# Fitting a minibinder to a Vibrio cholerae EAL domain-containing protein

The site on this target, an EAL domain-containing protein from Vibrio cholerae, posed a mixed chemical problem. Leucines and phenylalanines lay among positively charged side chains and loops with exposed backbone, so a binder had to cover greasy surface without leaving buried polar groups unpaired.

Target sequence: MLKNISFFRLQPIVKISNGKVLNYGHEVLVNLSHIKSDELEDYFSNLSLFHYRNLFKLQLSLFSRFDGHFFINAPVEIFLSDFKFDTLFLNAKSNIKNNISIEIQDADVLLTLSDVDLSIVRKKILMLQNHGVNVWLDDADDRFLGVAIYLSVHGIKIDKTIVWSVDDLSYISEAYSNVGVSVLAEGIESIFHFNKLIPANIYFAQGYFWPEIHLDLHGKLY

Starting minibinder, 88 residues: MKKLTEDQREALLELLEELVEEVLTDDDDVIGMYYIADDAEEGDKELKEILEELKEKFEELGVAVEIAKAYKIFDSDYGLIEIEAYKK

Backbone model:
Amino acid sequence: MLKNISFFRLQPIVKISNGKVLNYGHEVLVNLSHIKSDELEDYFSNLSLFHYRNLFKLQLSLFSRFDGHFFINAPVEIFLSDFKFDTLFLNAKSNIKNNISIEIQDADVLLTLSDVDLSIVRKKILMLQNHGVNVWLDDADDRFLGVAIYLSVHGIKIDKTIVWSVDDLSYISEAYSNVGVSVLAEGIESIFHFNKLIPANIYFAQGYFWPEIHLDLHGKLY
Amino acid sequence: MKKLTEDQREALLELLEELVEEVLTDDDDVIGMYYIADDAEEGDKELKEILEELKEKFEELGVAVEIAKAYKIFDSDYGLIEIEAYKK
């Protein structure tokens, strides 16, 4: 049951530019006080479309009103549904460009869609990006190159299990960079993980190396 | 304080109908969701009035709908309102 929001978890996303690590944005996650912290991931992975639509609406409505760059998770089903993205832009406080990015949290689903359904997703991604809302594929690897090109996504996120197990990430990152798709590495928890990024031309990262920040319902960061 | 426009009121009514349909089809006897109001105090007041108007309709369906929590969010005028529907 979607209830008892206690605070938002803001996970830093960094950009590596000219030898410097810069803040790029934050991934927005929700804490529910009736769900144990180690059970939150399983809870949200089993959420109904009704609750995902409500949560997505909630996060967009709140964070489109803030200064900053926020990454909001959405399931593929949102793009296939009658969800109306246009009305969210009409309600946004100001310029939404560089304020909101969307992560497709279940990108594996894209590999199984019919050509018709994939074209529906593509149209909505193009509309969003035309309004300055970038779309990223979560948990992507080299299998997603074709669909990423077709959908014209802004970027992909490489899961921590790949980042941890593969010594040379360039076989993924170079394929995407050659077609203008940004690459973000997840699960950066140590200098050893971080040191894989520059040699592979990976310039976006997140992980416990940059601790998450909590935003309470009064707007206090802690 | 700014009252809901007619379009905003219609959108809220559609949201409440979706919530009632969801609780009637769900395995659980209670379903919750969130409503964001441009003004927390006015949004809470108008939602209570709407829920009172619809009370008999919802009771005929075997459902009660209530505001579980309502508060200003981020020290702003915006309201974060938790709504719950109960299957009898």
């Amino acid at each position: 049951m979607l209830k008892n929001i206690s605070f938002f978890r803001l996970q830093p996303i960094v950009k590596i530019s000219n030898g410097k690590v810069l803040n790029y944005g934050h991934e927005v996650l929700v804490n529910l006080s009736h769900i144990k912290s180690d059970e939150l991931e399983d809870y949200f992975s089993n959420l109904s479309l009704f609750h995902y639509r409500n949560l997505f609406k909630l996060q967009l409505s709140l964070f489109s009103r803030f200064d900053g760059h926020f990454f909001i998770n959405a399931p593929v089903e949102i793009f296939l549904s009658d969800f109306k993205f246009d009305t969210l832009f009409l309600n946004a406080k100001s310029n939404i460009k560089n304020n909101i990015s969307i992560e497709i949290q279940d990108a594996d689903v894209l590999l199984t869609l019919s050509d018709v359904d994939l074209s529906i997703v593509r149209k909505k991604i193009l509309m969003l990006q035309n309004h300055g809302v970038n779309v990223w594929l979560d948990d992507a690897d080299d299998r997603f190159l074709g669909v990423a090109i077709y959908l014209s996504v802004h970027g992909i996120k490489i899961d921590k299990t790949i980042v941890w197990s593969v010594d040379d990430l360039s076989y993924i990152s170079e394929a995407y960079s050659n077609v203008g798709v940004s690459v973000l590495a997840e699960g950066i928890e140590s200098i050893f993980h971080f040191n894989k990024l520059i040699p592979a031309n990976i310039y976006f990262a997140q992980g416990y190396f940059w601790p998450e920040i909590h935003l309470d319902l009064h707007g206090k960061l802690y | 304080m700014k009252k809901l426009t007619e379009d905003q009121r219609e959108a809220l009514l559609e949201l409440l109908e979706e919530l009632v349909e969801e609780v009637l089809t769900d395995d659980d006897d209670v379903i919750g969701m969130y409503y964001i109001a441009d003004d927390a105090e006015e949004g809470d007041k108008e939602l209570k009035e709407i829920l009172e108007e619809l009370k008999e309709k919802f009771e005929e369906l075997g459902v009660a709908v209530e505001i579980a929590k309502a508060y200003k969010i981020f020290d702003s005028d915006y309201g974060l309102i938790e709504i719950e529907a109960y299957k009898k």

All structures were computed, and each change in binding reflected a prediction model's assessment of the interface, not a measurement. Each mutant was built on the template, the best design up to that point. Residues belong to the binder unless marked as the target's.

## 1. L19->F and L80->Y

L19, in the first helix, rested on target F50, while L80, in the third strand, grazed target L58 and L217. Predicted affinity fell sharply. The mutant could not be placed reliably on the target, so crowding by either larger ring was only a possible explanation.

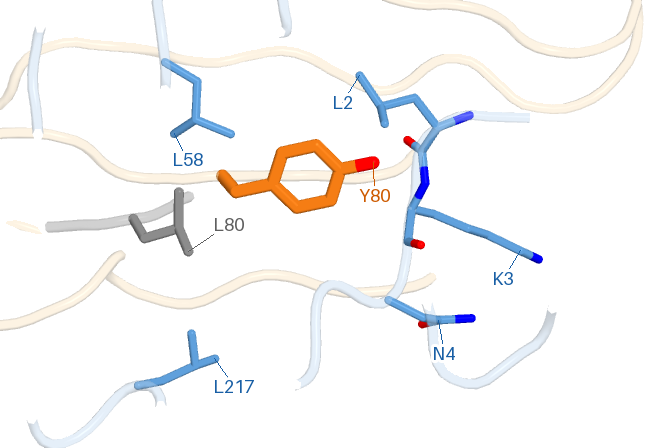
L80->Y overlaid on the earlier pose, with the old side chain gray, the new one orange, and target residues, including L58 and L217, blue. In every panel, a dashed line is a polar contact in that particular model; the discussion ignores those that don't recur across predictions.

## 2. E22->F

E22, in the first helix, also lay against target F50. This mutant was expected to be a much weaker binder. No dependable binding geometry emerged; perhaps this position needed a flexible side chain with a water-compatible tip.

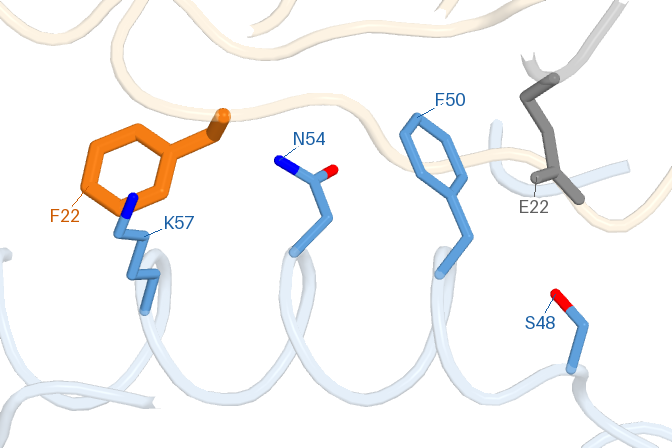
E22->F overlaid on the earlier pose, near target S48, F50, N54 and K57.

## 3. G32->W

G32, in the first strand, hydrogen-bonded through its backbone to target H51. With tryptophan there, predicted affinity was far lower. The modelled complex was uncertain, but the indole may have lacked room, or the strand may have needed glycine's backbone freedom.

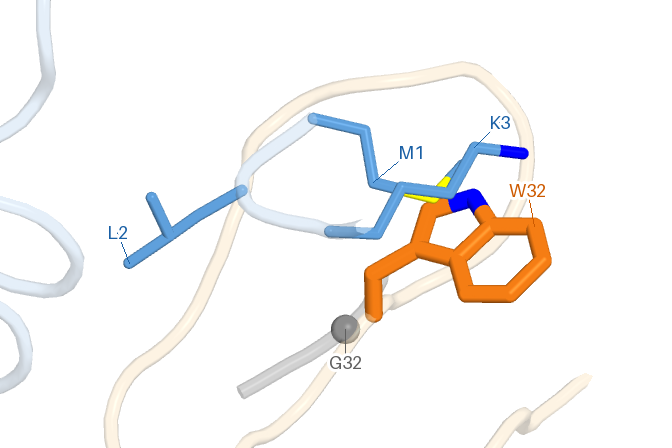
G32->W overlaid on the earlier pose, beside target M1, L2 and K3.

## 4. L15->D and E82->Y

L15, in the first helix, had no stable contact. E82, in the third strand, touched target K3 and hydrogen-bonded to the backbone of target N4. Predicted affinity rose, and this mutant replaced the starting design as the template.

D15 formed a salt bridge with target K57, while Y82 stayed against target K3 without the hydrogen bond. E18 also gained a salt bridge to target R53. Better charge pairing along the helix was a plausible reason, although neither substitution was tested alone.

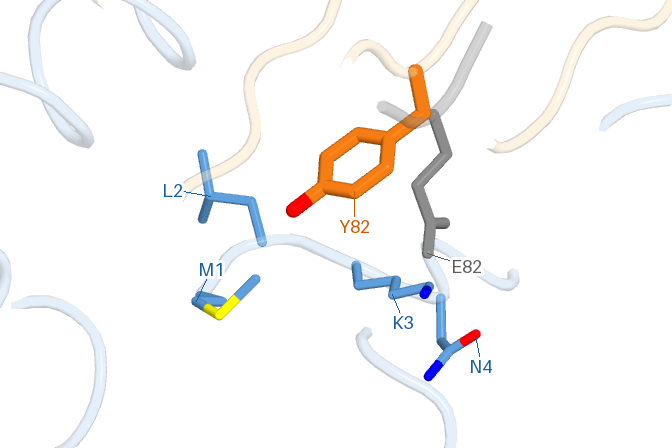
E82->Y beside target M1, L2, K3 and N4.

## 5. Y34->W and I36->V

In the first strand, Y34 nestled among target L2, K3, I5 and L58, with hydrogen bonds to target L2 and N54. I36 touched target L58, S61 and L62. The pair was expected to enhance affinity, and both entered the template.

W34 kept the tyrosine's contacts, and V36 met target S61, L62 and R65. The larger indole may have filled its niche better while the smaller valine left room, but their contributions could not be separated.

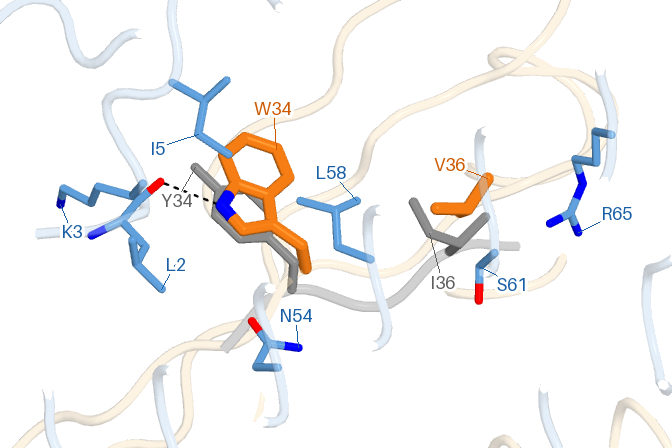
Y34->W and I36->V with target residues including L2, I5, L58, S61 and R65.

## 6. W34->E and V36->W

W34 occupied the niche formed by target L2, K3, I5 and L58, and V36 faced target S61, L62 and R65. Predicted affinity fell steeply, and no trustworthy arrangement of the complex was found. Burying a charge at 34 or forcing bulk into 36 could each have been responsible.

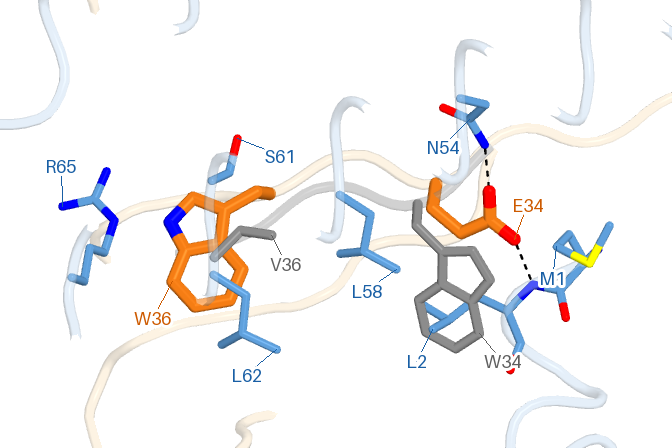
W34->E and V36->W with target residues including L2, L58, S61 and L62.

## 7. Y71->E and Y82->E

Y71, in the second strand, leaned on target L217 and H218, and Y82 on target K3. Predicted affinity was about the same, so the template stayed.

The binder shifted on the target. E71 had no lasting partner, while E82 recovered its hydrogen bond to the backbone of target N4. Neither tyrosine seemed indispensable, though gains and losses may have cancelled.

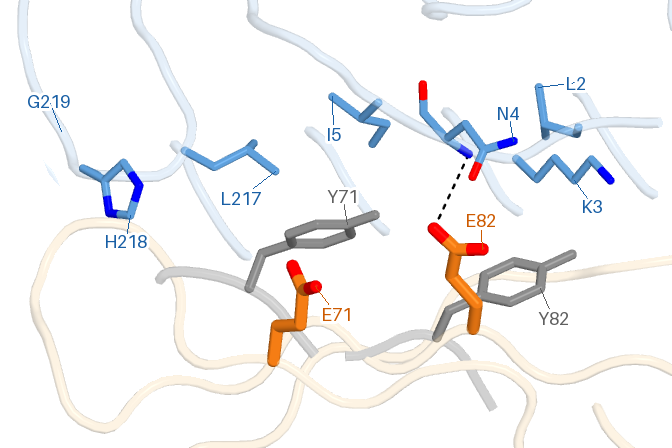
Y82->E and Y71->E with target residues including K3, N4, L217 and H218.

## 8. E18->D and E41->M

E18, in the first helix, only brushed target F50 and R53 in this template, and E41, in the second, had no consistent contact. The substitutions were expected to leave affinity essentially unchanged and were not kept.

D18 skimmed target F50, and M41 target L221. Other residues picked up contacts with target L221 and Y222, at the chain's end, apparently to little net benefit.

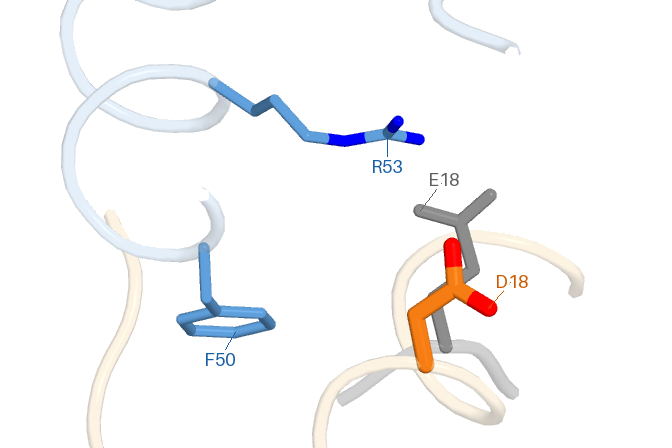
E18->D near target F50 and R53.

## 9. F74->K

F74, in a loop, had started among hydrophobic target residues but by now made only glancing contact with target H218. The mutant was expected to be a stronger binder and became the template.

K74 made a backbone-to-backbone hydrogen bond with target H218, and Q8 gained a hydrogen bond to the backbone of target L90. Lysine formed no salt bridge, so the benefit may have come from exchanging an underused greasy ring for a polar side chain that let the loop settle.

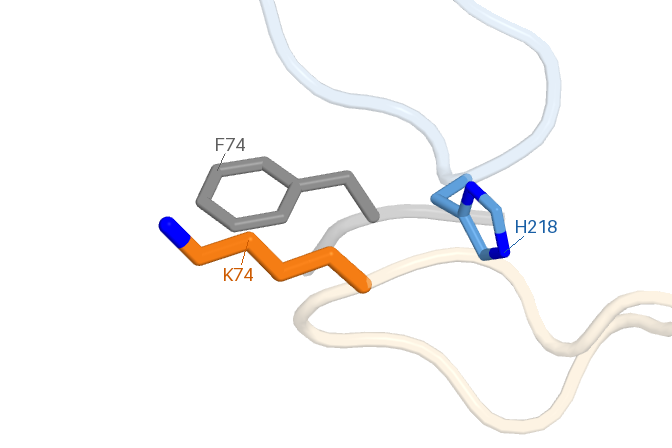
F74->K near target H218, with the old binder overlaid on the new pose.

## 10. L80->M

L80 now sat against target L62 and L217. Predicted affinity held level, and leucine was retained.

M80 reached target I5, F8, L58 and L217, while K74 lost its backbone bond to target H218. This hydrophobic patch appeared to accept either aliphatic side chain, with no net reward for the longer reach.

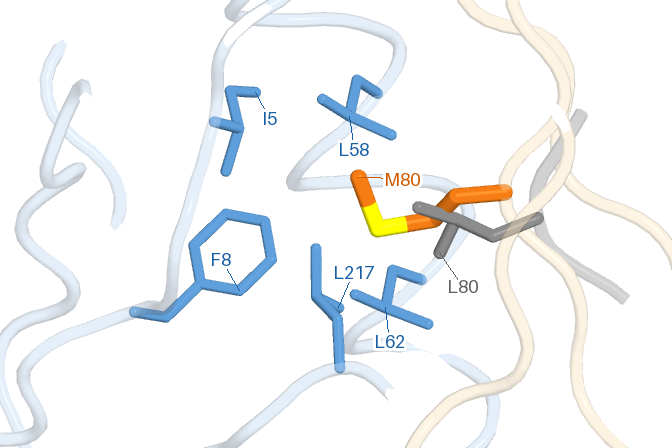
L80->M among target I5, F8, L58, L62 and L217.

## 11. Y71->K and K72->R

In the second strand, Y71 contacted target L217 and H218, and K72 lightly touched the latter. Predicted affinity hardly moved, leaving the template as it was.

K71 only skirted that target loop. R72 gained a backbone hydrogen bond to target H218 as K74 lost its own, which suggested an even trade.

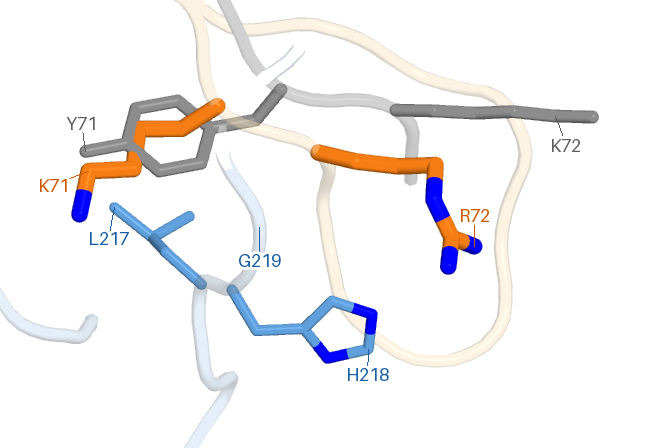
Y71->K and K72->R alongside target L217, H218 and G219.

## 12. I73->N

I73, in the second strand, rested against target F66. Predicted affinity was higher with asparagine, which was carried forward.

N73 lay against target H218 and hydrogen-bonded to its backbone. The K72 backbone also bonded to that histidine, and Y78 gained contact with target L62. A small amide probably suited the target loop's exposed backbone better than a side chain unable to hydrogen-bond.

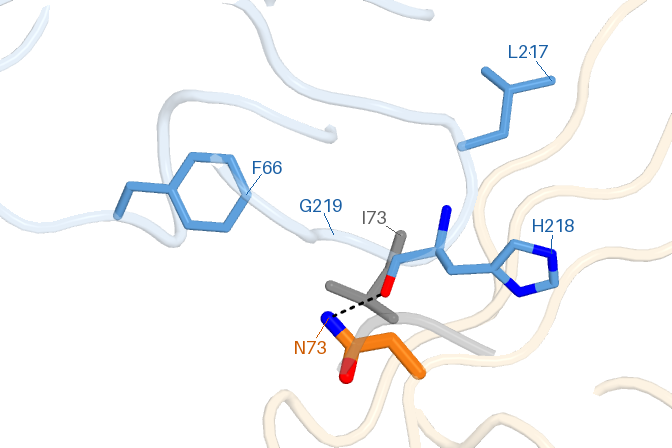
I73->N with target F66, L217, H218 and G219.

## 13. N73->I and Y78->D

N73 held the backbone of target H218, and Y78, in the third strand, covered target L62, R65 and F66. Together the substitutions were expected to reduce affinity, and neither was adopted.

I73 touched target F66 and H218 without the hydrogen bond. D78 traded the ring's hydrophobic contacts for salt bridges to target R65 and K93. Undoing the favorable asparagine could have explained the decline by itself, so the effect of D78 remained unclear.

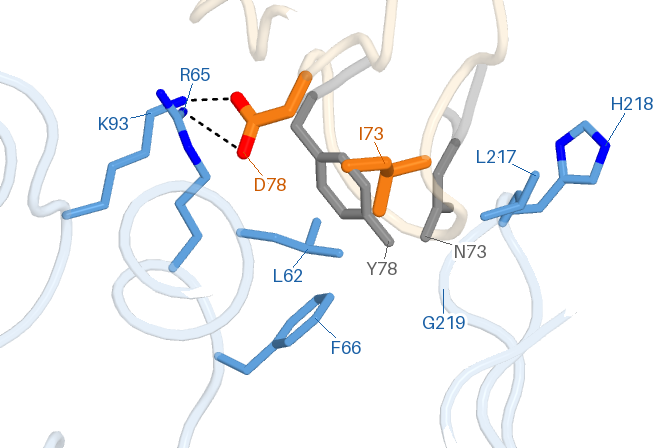
Y78->D and N73->I with target residues including L62, R65, F66, K93 and H218.

## 14. E14->D and L19->F

In the first helix, E14 formed a salt bridge with target K84, and L19 touched target F50. Predicted affinity was much lower, and the template stood.

D14 lost the bridge, presumably because it was too short. F19 still met target F50, but M33 came away from target N54. Either the missing charge pair or the added bulk could have contributed.

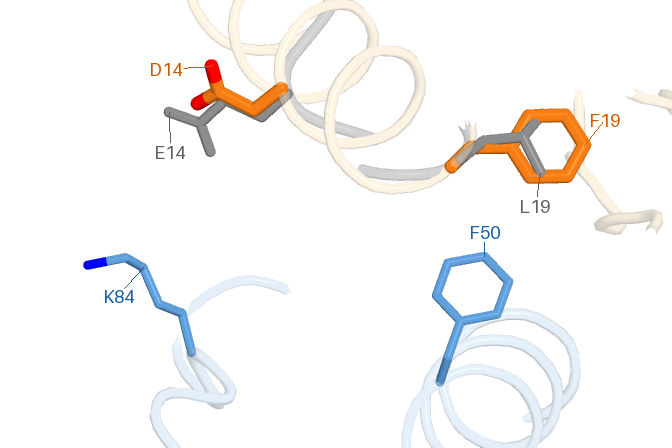
L19->F and E14->D with target F50 and K84.

## 15. L19->F and K69->E

L19 adjoined target F50, while K69, in the second strand, lay along target K3 and hydrogen-bonded to its backbone. The mutant was expected to be a far weaker binder and was set aside.

E69 made no stable contact. F19 remained on target F50, but I31 lost its contact there and M33 again left target N54. The ring may have disturbed neighboring packing, though losing the lysine could also have mattered.

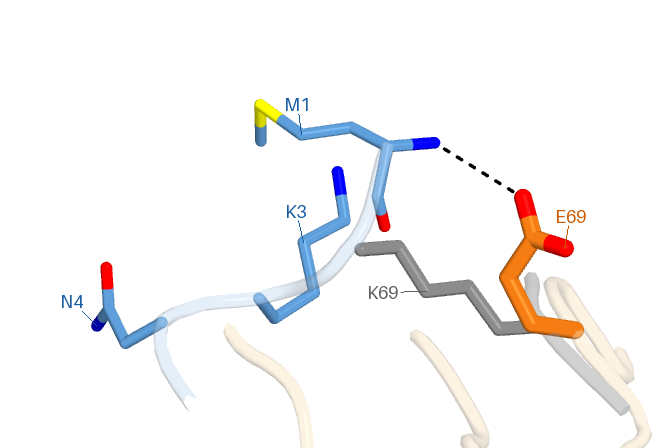
K69->E near target M1, K3 and N4.

## 16. L19->F and Y78->D

L19 bordered target F50, and Y78 spanned target L62, R65 and F66. This combination was expected to reduce affinity greatly and was not kept.

F19 touched target F50 while I31 moved off it, and D78 merely grazed target R65. Every mutant containing F19 had suffered a large predicted loss, which implicated the phenylalanine, although it was never tested alone.

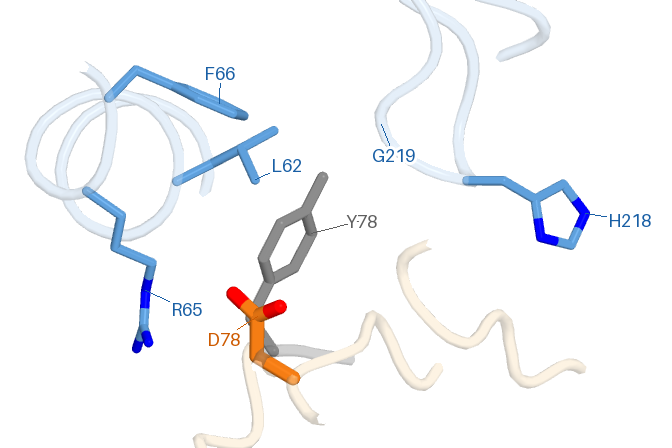
Y78->D with target residues including L62, R65 and F66.

## The final design and what the target favored

Mutant 12 was the best overall, with predicted affinity far higher than at the start. It carried L15->D, Y34->W, I36->V, I73->N, F74->K and E82->Y.

Final sequence: MKKLTEDQREALLEDLEELVEEVLTDDDDVIGMWYVADDAEEGDKELKEILEELKEKFEELGVAVEIAKAYKNKDSDYGLIYIEAYKK

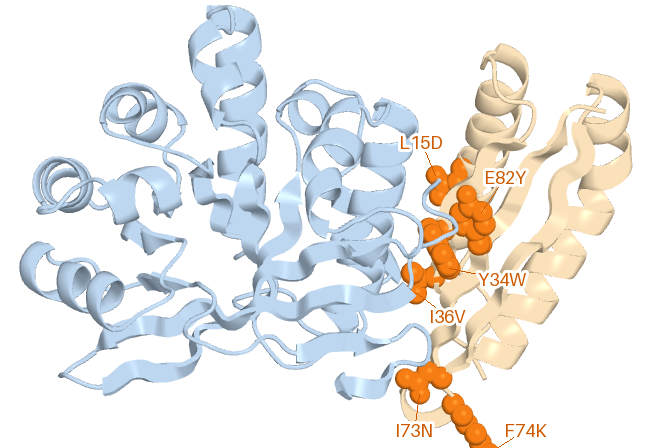
The final complex, with the target pale blue, the binder pale orange, and side chains that differ from the start as orange spheres.

The predictions favored a hydrophobic center with a large aromatic at 34, against target L2, I5 and L58, paired with a small side chain at 36. Y78 and either leucine or methionine at 80 extended that surface. Around it, they favored acidic residues facing positive charges: E14, D15, E18 and D38 paired with target K84, K57, R53 and R65, respectively. Near target H218 they preferred polar residues, with asparagine at 73 and lysine at 74 each supported by a single substitution. Positions 71, 72 and 82 appeared more tolerant.

The predictions also favored leaving L19, E22 and I31 in place around target F50. The clearest things to avoid were phenylalanine at 22 and tryptophan at 32, followed by phenylalanine at 19 and the combination of charge at 34 with bulk at 36. Shortening E14 and reversing the charge of K69 remained suspect, but both were only tried alongside F19.